The target is the HTH-type transcriptional regulator RutR from Aliiroseovarius.

Target sequence: MATKGIQSRNRQEITARILTAAERVFAEFGYAGASISRIAAQAGIPKSNVVYYFETKELLYRRVVGEIFDIWRAAADSITVDNDPIRALGDYIDTKLDLARTRPYGSKVWANEIIQRAPIVQDYLEDELRSWTEDRIIVIEAWIEHGQIRPISARHLLYAIWATTQHYADFTHQITTLNEGVELTNRQWDDTKTAVKDLLLRGVEKHGGA

Starting minibinder: GRFDIKFDSEEEAEAYFEKMAKKVEQNDLDESKEFGKSPEETKAGLDQMKKDEKQFRKDLMAEVEEQLQ

Predicted structure:
């Protein structure tokens, strides 16, 4: 028996299907090469329904990007002044690599947009990413001020984490090709996490505190 | 967002449906031009759109009637 809550949940399920399909289509074809028709076909949902829920390709694209940012913001939840820096940064790296493994299309959408000089979401760079970046820099600088990690450039640490972790999503085909044509195994992903954390965090640790 | 739209009457819902139907048709025409669809492909797309819209409108109006009680 249908209720208002059940029908609302059905609409949420349909919009989730559309957003998932859109993320894949935008990643594969870019903004310019994507169409609402192709997204509808990918989602298995009539084009009219997609338009009724999202109206335009641009609004749909911006919703996809907004969701990607939300997930990336949540990945950094461990970076707070109250947490141990090495554990917090390690958790951030682990989470980013998990996202690279399980949701590569989201990272690819972002990479494609930024490589094209952000023709559609420049405002996300100037507002959302800048604000988020400055907030994380403040936390890392507080750790340095409190003597919890070595003095380093917080900005360059963040950039190194992004570049290293997102590589495994943005360049999936290269990774697979160099791995004898097969996807990384669970063991290889664990090795990746260990290696990336070792490379990035060795320069952050205080030697005498170890 | 659009998913939270609530209607005060069936008349308001019908006006919304008519507005959205125009947007769907415009999107189909824009995509036909942008991706170089033939006249036959454009017509087939419009015909399929009209079928999908009719069913969607039925489903959505049933939801509106339930919402209004």
């Amino acid at each position: 028996m249908a209720t208002k809550g059940i029908q609302s949940r059905n609409r949420q399920e349909i919009t989730a299907r559309i957003l998932t399909a859109a993320e894949r289509v935008f990643a594969e074809f870019g903004y310019a090469g994507a169409s609402i028709s192709r997204i509808a076909a990918q989602a298995g949902i009539p084009k009219s329904n997609v338009v009724y829920y999202f109206e335009t390709k641009e609004l749909l694209y911006r919703r996809v990007v907004g969701e990607i940012f939300d997930i990336w913001r949540a990945a950094a939840d461990s970076i707070t002044v109250d947490n141990d820096p090495i554990r917090a940064l390690g958790d951030y790296i682990d989470t980013k690599l998990d996202l690279a493994r399980t949701r590569p299309y989201g990272s690819k959408v972002w990479a494609n947009e930024i490589i094209q000089r952000a023709p559609i979401v420049q405002d996300y760079l100037e507002d959302e990413l800048r604000s988020w970046t400055e907030d994380r820099i403040i936390v890392i600088e507080a750790w340095i001020e409190h003597g919890q990690i070595r003095p380093i450039s917080a900005r360059h640490l963040l950039y190194a984490i992004w570049a290293t972790t997102q590589h495994y999503a943005d360049f999936t085909h290269q990774i697979t090709t160099l791995n004898e044509g097969v996807e990384l195994t669970n063991r290889q992903w664990d090795d990746t996490k260990t290696a990336v954390k070792d490379l990035l965090l060795r320069g952050v640790e205080k030697h005498g505190g170890a | 967002g659009r998913f939270d739209i609530k209607f005060d009457s069936e008349e308001e819902a019908e006006a919304y449906f008519e507005k959205m139907a125009k947007k769907v048709e415009q999107n189909d025409l824009d995509e036909s031009k942008e991706f170089g669809k033939s006249p036959e492909e454009t017509k087939a797309g419009l015909d399929q759109m009209k079928k999908d819209e009719k069913q969607f409108r039925k489903d959505l109006m049933a939801e509106v009637e339930e919402q209004l009680q």

All structures and binding changes described here come from computational predictions, not measurements.

## Variant 1: E31→Y and E63→Q

In the binder's first helix, E31 lay against target S35, hydrogen-bonded to the I36 and S37 backbone and the S37 side chain, and formed a salt bridge with K47. In its second helix, E63 paired with target R11. With E31→Y and E63→Q, predicted binding moved downward.

The variant could not be placed reliably on the target. Both substitutions removed a negative charge facing a positive one, so either could have been responsible.

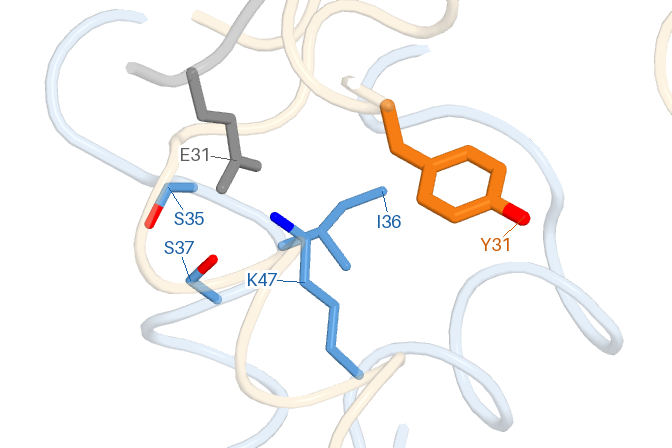
E31→Y laid onto the earlier pose, with the old side chain gray, the new one orange and target S35, I36, S37 and K47 blue. Dashes in these pictures mark polar contacts in a single prediction; some don't hold up in repeat predictions, and the text doesn't count them.

## Variant 2: E31→Q and F35→Y

E31→Q replaced the same carboxylate with an amide, while F35→Y, one turn along the binder's helix, added a hydroxyl to a ring resting on target G33 and S35. Of the two, the working design and this variant, the better predicted binder was the working design, still the starting sequence.

No dependable pose emerged. Glutamine resembles glutamate in shape but cannot form a salt bridge, which may have mattered, although the tyrosine could also have contributed.

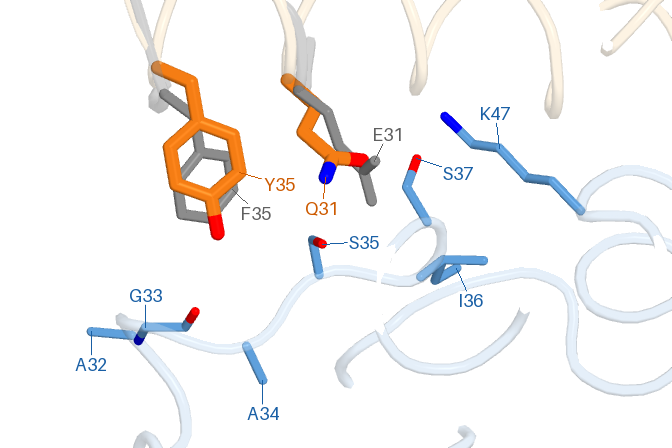
E31→Q and F35→Y laid onto the earlier pose, beside target G33, S35, I36, S37 and K47.

## Variant 3: R2→P and E31→S

R2→P changed a residue in the binder's N-terminal loop that only grazed target Y52 and Y53. E31→S shortened the side chain bonded to target I36, S37 and K47. As a result, predicted affinity was lost.

The binder's placement was uncertain. Serine was probably too short to replace glutamate's bonds, but its effect could not be separated from the proline's.

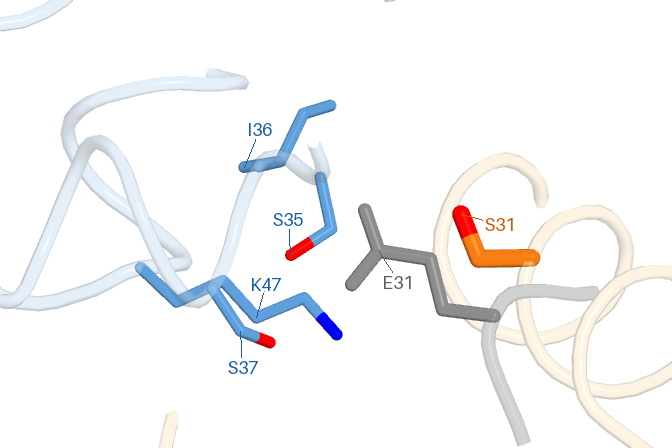
E31→S with target S35, I36, S37 and K47.

## Variant 4: M20→F and D52→E

Binder M20, in the first helix, rested on target V51 and Y52, while binder D52, in the second, touched target P46. When M20→F and D52→E were applied, modelled binding strengthened greatly, and this variant became the working design.

The pose shifted. F20 covered target S48 as well as V51 and Y52, and E52 kept the P46 contact while hydrogen-bonding to the target's K47 backbone. Binder R2, K23 and M49 gained contacts with target N49, V51 and K47, respectively. A broad ring plausibly filled the patch better and a longer acid reached farther, but neither substitution was tested alone.

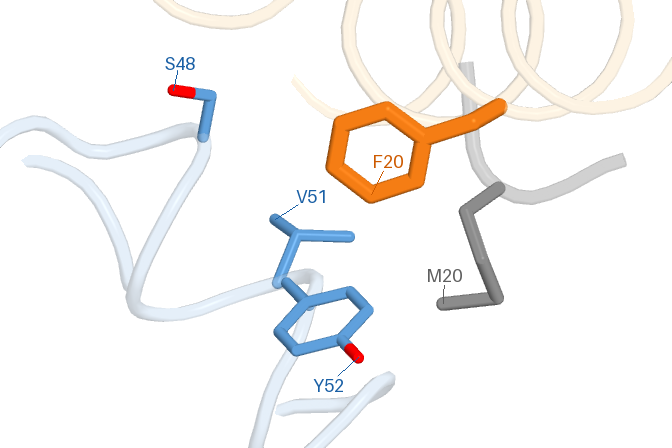
M20→F with target S48, V51 and Y52.

## Variant 5: F56→Y

F56, in the binder's second helix, lay against target Y52. Much weaker binding was computed for F56→Y.

There was no trustworthy pose to inspect. Since tyrosine adds only a hydroxyl, the site may have lacked either room or a hydrogen-bond partner for it. Burying a polar group without a partner is costly, because it must give up its bonds to water.

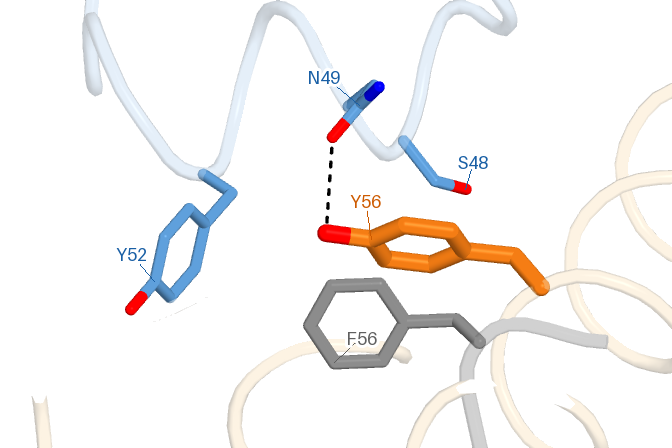
F56→Y with target S48, N49 and Y52.

## Variant 6: R2→V and F20→W

Binder R2 hydrogen-bonded to target N49 and, through its own backbone, to Y53. Binder F20 covered target S48, V51 and Y52. With R2→V and F20→W, predicted binding moved in neither direction, and the working design was kept.

V2 retained the backbone bond, which needs no particular side chain. W20 touched target S48 and Y52 and bonded to the S48 backbone, but no longer met V51. Gains and losses may have cancelled.

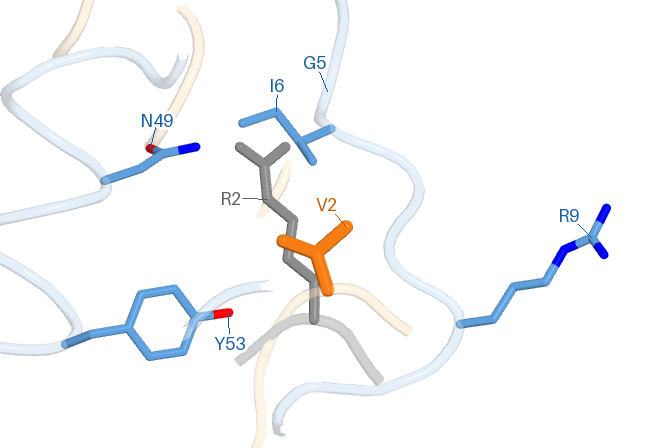
R2→V with nearby target residues, including N49 and Y53.

## Variant 7: D4→P and I5→Q

D4→P and I5→Q both altered the binder's N-terminal loop. D4 had formed a salt bridge with target R11 and used its backbone to bond to target Y52, which binder I5 only brushed. Between this variant and the working design, the prediction favored the working design.

Both new residues touched target Y52, and Q5 hydrogen-bonded to it, but the salt bridge and backbone bond disappeared. Proline lacks an amide hydrogen and restricts the backbone, which may have hurt, as may the loss of the nonpolar isoleucine.

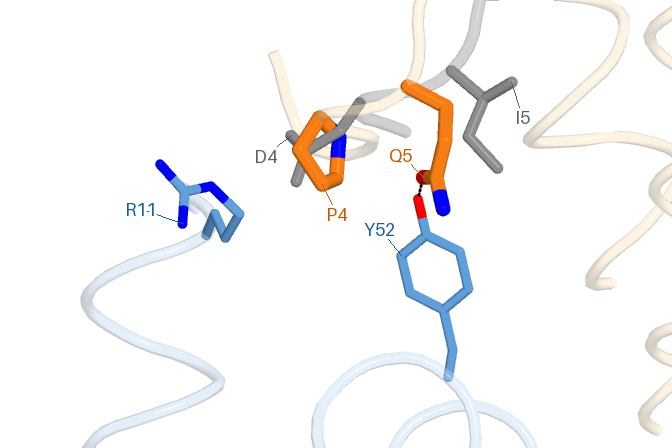
D4→P and I5→Q with target R11 and Y52.

## Variant 8: N27→P

N27, within the binder's first helix, hydrogen-bonded to target K47. As a result of N27→P, a great deal of predicted affinity was lost.

No reliable complex was obtained. Proline interrupts a helix's backbone hydrogen bonds, so it probably distorted the segment that presents binder D28 and E31 to the target.

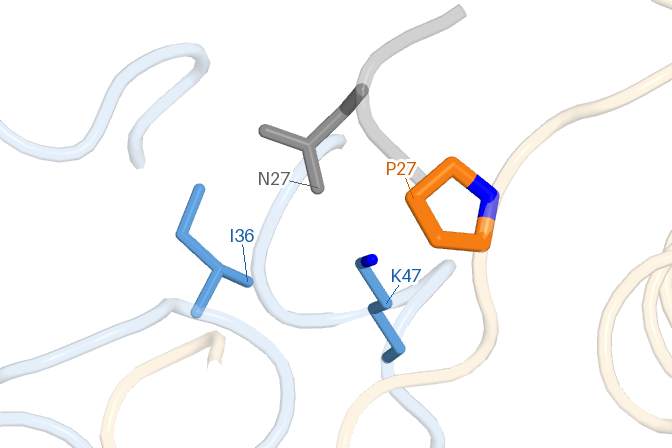
N27→P laid onto the earlier pose, beside target I36 and K47.

## Variant 9: D4→N and N27→Q

Binder D4 engaged target R11 and Y52, and binder N27 bonded to target K47. When D4→N and N27→Q were applied, binding was expected to persist about unchanged, and neither was carried forward.

N4 lost the salt bridge but still touched target R11 and kept its backbone bond to Y52. Q27 switched to the backbone of target E55. This suggests that the charge at binder position 4 was dispensable, and that the earlier prolines did more than remove side-chain bonds.

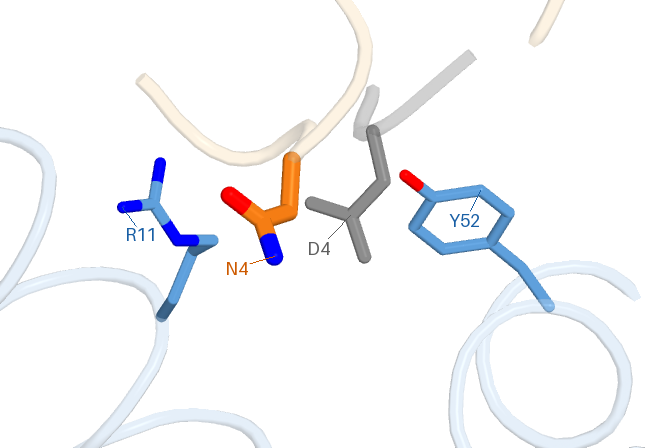
D4→N with target R11 and Y52.

## Variant 10: F20→M and E31→H

F20→M restored methionine where the binder's ring covered target S48, V51 and Y52. E31→H replaced the acid held by target I36, S37 and K47. The computation gave much weaker binding.

The variant had no convincing placement. It probably suffered at both sites, giving up aromatic packing at one and negative charge at the other, in unknown proportions.

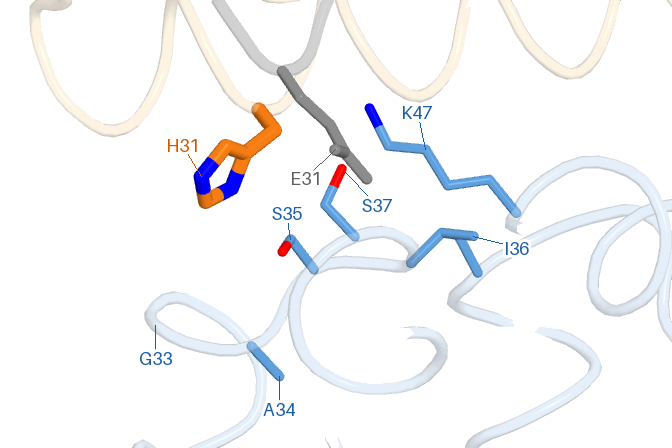
E31→H with nearby target residues, including S35, I36, S37 and K47.

## Variant 11: R2→H and F3→Y

In the binder's loop, R2 bonded to target N49 and Y53, and F3 leaned on target Y52. With R2→H and F3→Y, the direction of predicted binding was downward.

H2 kept the backbone bond to target Y53 and exchanged N49 for contact with I14, while Y3 still met target Y52. These modest changes do not explain the decline.

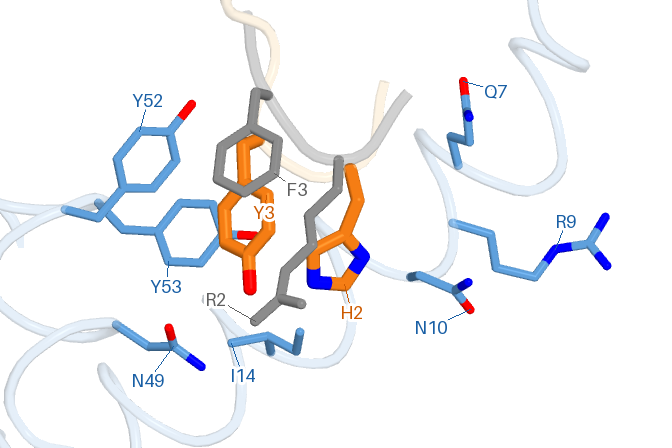
R2→H and F3→Y with nearby target residues, including I14, N49, Y52 and Y53.

## Variant 12: D28→E

D28→E lengthened an acid in the binder's first helix that formed a salt bridge with target K47. Of the working design and this variant, the better predicted binder was the variant, which became the new working design.

E28 kept the bridge. Farther away, binder G1 gained backbone-to-backbone bonds with target Q7 and R11, and binder R2 lost its bond to target N49. The extra methylene may have let the charges pair while the binder settled more comfortably.

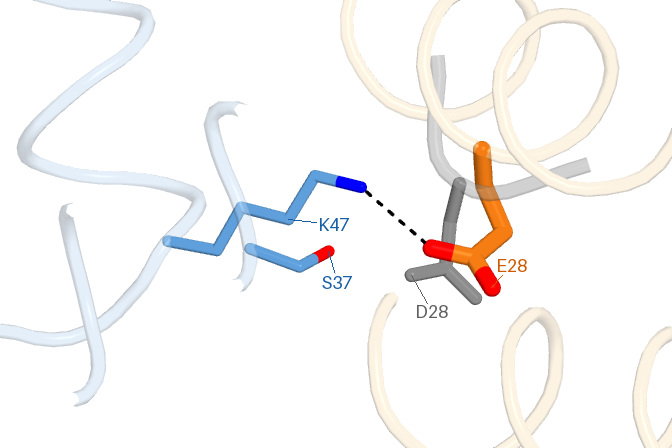
D28→E with target S37 and K47.

## Variant 13: E28→R and E52→L

Binder E28 paired with target K47. Binder E52 now touched target P46 and bonded to the K47 and S48 backbone and the S48 side chain. Following E28→R and E52→L, predicted affinity fell sharply.

No pose could be assigned with confidence. Arginine would put a positive charge beside the target's lysine, and leucine's side chain cannot accept hydrogen bonds, so both were plausible causes.

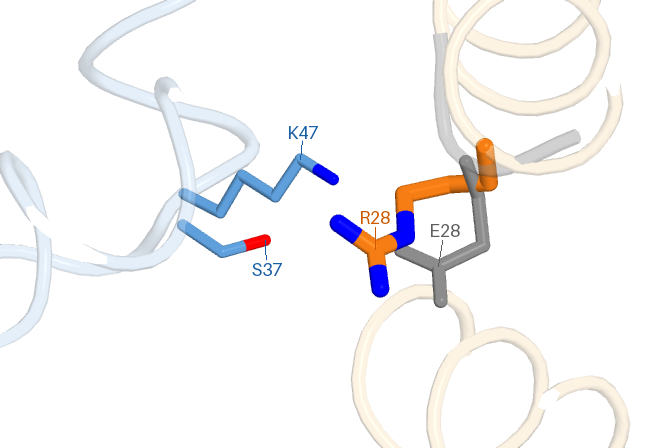
E28→R laid onto the earlier pose, beside target S37 and K47.

## Variant 14: E31→S

Binder E31 still contacted target S35, I36, S37 and K47. When E31→S was applied alone, modelled binding weakened.

S31 made no consistent contact with the target. Other contacts rearranged, with binder N27 leaving target K47 for the E55 backbone. This substitution isolated position 31, supporting the inference that the site favors glutamate's combination of reach and charge.

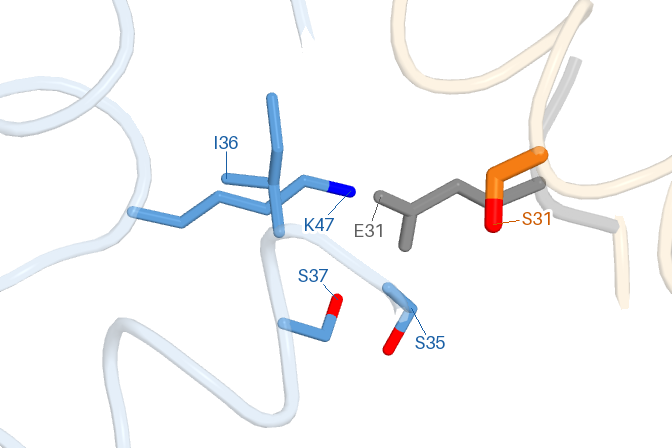
E31→S with target S35, I36, S37 and K47.

## Variant 15: R2→L

Binder R2 now lay against target I14 and retained its backbone bond to target Y53. Essentially unaltered binding was computed for R2→L, so the working design stayed.

L2 preserved both contacts, although the bonds from binder G1 to target R11 and from binder E52 to the target's S48 side chain disappeared. Leucine apparently could stand in for the nonpolar stem of arginine.

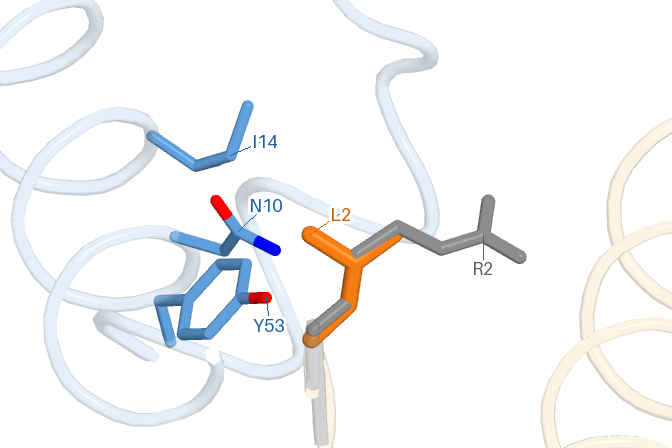
R2→L with target N10, I14 and Y53.

## Variant 16: Y16→W

Y16, in the binder's first helix, made only glancing contact with target Y52. With Y16→W, predicted binding showed no clear movement, and the substitution was not kept.

W16 settled against target Y52, and binder F56 gained contact with target N49. The added contact brought no evident benefit, perhaps because several binder rings already surrounded that tyrosine.

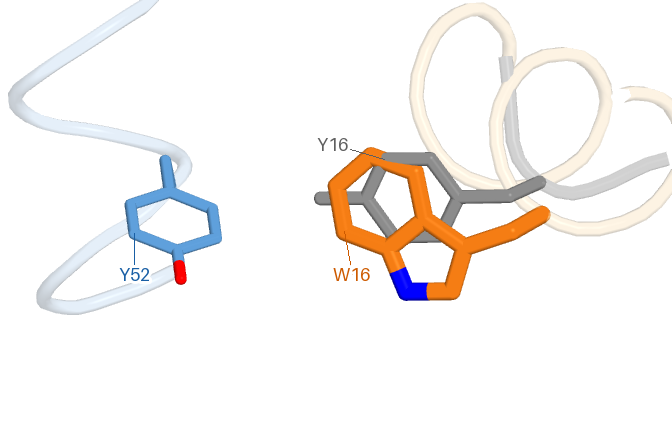
Y16→W with target Y52.

## Variant 17: R2→L and M49→V

R2→L again replaced the loop residue touching target I14 and Y53, while M49→V shortened a side chain in the binder's second helix that rested on target K47. Of the two designs, the variant was predicted to bind better, and both substitutions were carried forward.

L2 kept only its backbone bond to target Y53, and V49 scarcely reached target K47 and S48. Binder D4 gained a hydrogen bond to target Y52, while binder K23 and E34 lost salt bridges to target E55 and K57. Since R2→L alone was neutral, M49→V probably mattered, by itself or together with the leucine, but the contacts do not show why.

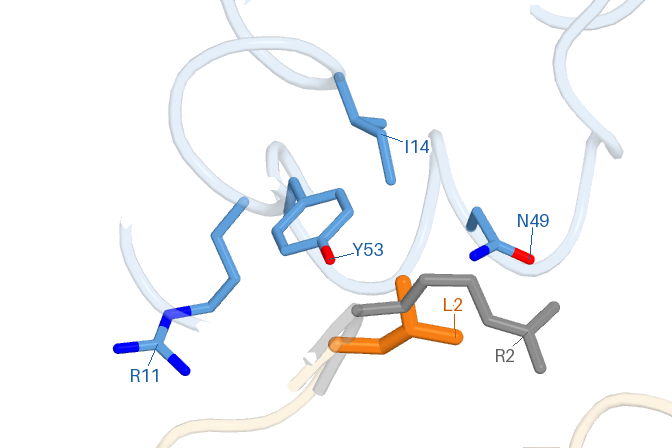
R2→L with target R11, I14, N49 and Y53.

## The final design and what the target favors

Variant 17 was the best overall. It carried R2→L, M20→F, D28→E, M49→V and D52→E, had a confidently modelled interface, and was predicted to bind far better than the start.

Final sequence: GLFDIKFDSEEEAEAYFEKFAKKVEQNELDESKEFGKSPEETKAGLDQVKKEEKQFRKDLMAEVEEQLQ

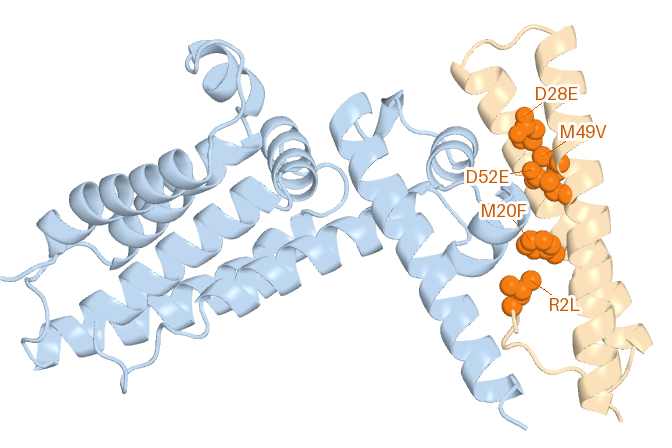
The final complex, with the target pale blue, the binder pale orange and side chains that differ from the start as orange spheres.

The predictions favor glutamates around target K47. Binder E31 ties that lysine to the target's S35–S37 stretch, and every variant replacing it fared worse. At binder position 28, glutamate outperformed aspartate. At position 52 it reaches the target's K47 backbone, although its benefit was seen only together with F20.

They also favor nonpolar packing over target S48, V51 and Y52, supplied by an aromatic ring at binder position 20 and phenylalanine at 56, with F3, I5, Y16 and V24 alongside. The binder's N-terminal loop holds target Q7, R11, Y52 and Y53 largely through its backbone, and tolerated uncharged residues at positions 2 and 4. Valine was preferred to methionine at binder position 49, at least alongside L2.

The predictions argue most directly against shortening binder E31 to serine, placing proline within the first helix, or adding a hydroxyl to F56. With less certainty, because the substitutions came in pairs, they also disfavor proline in the N-terminal loop, a positive charge at position 28 and a nonpolar side chain at position 52.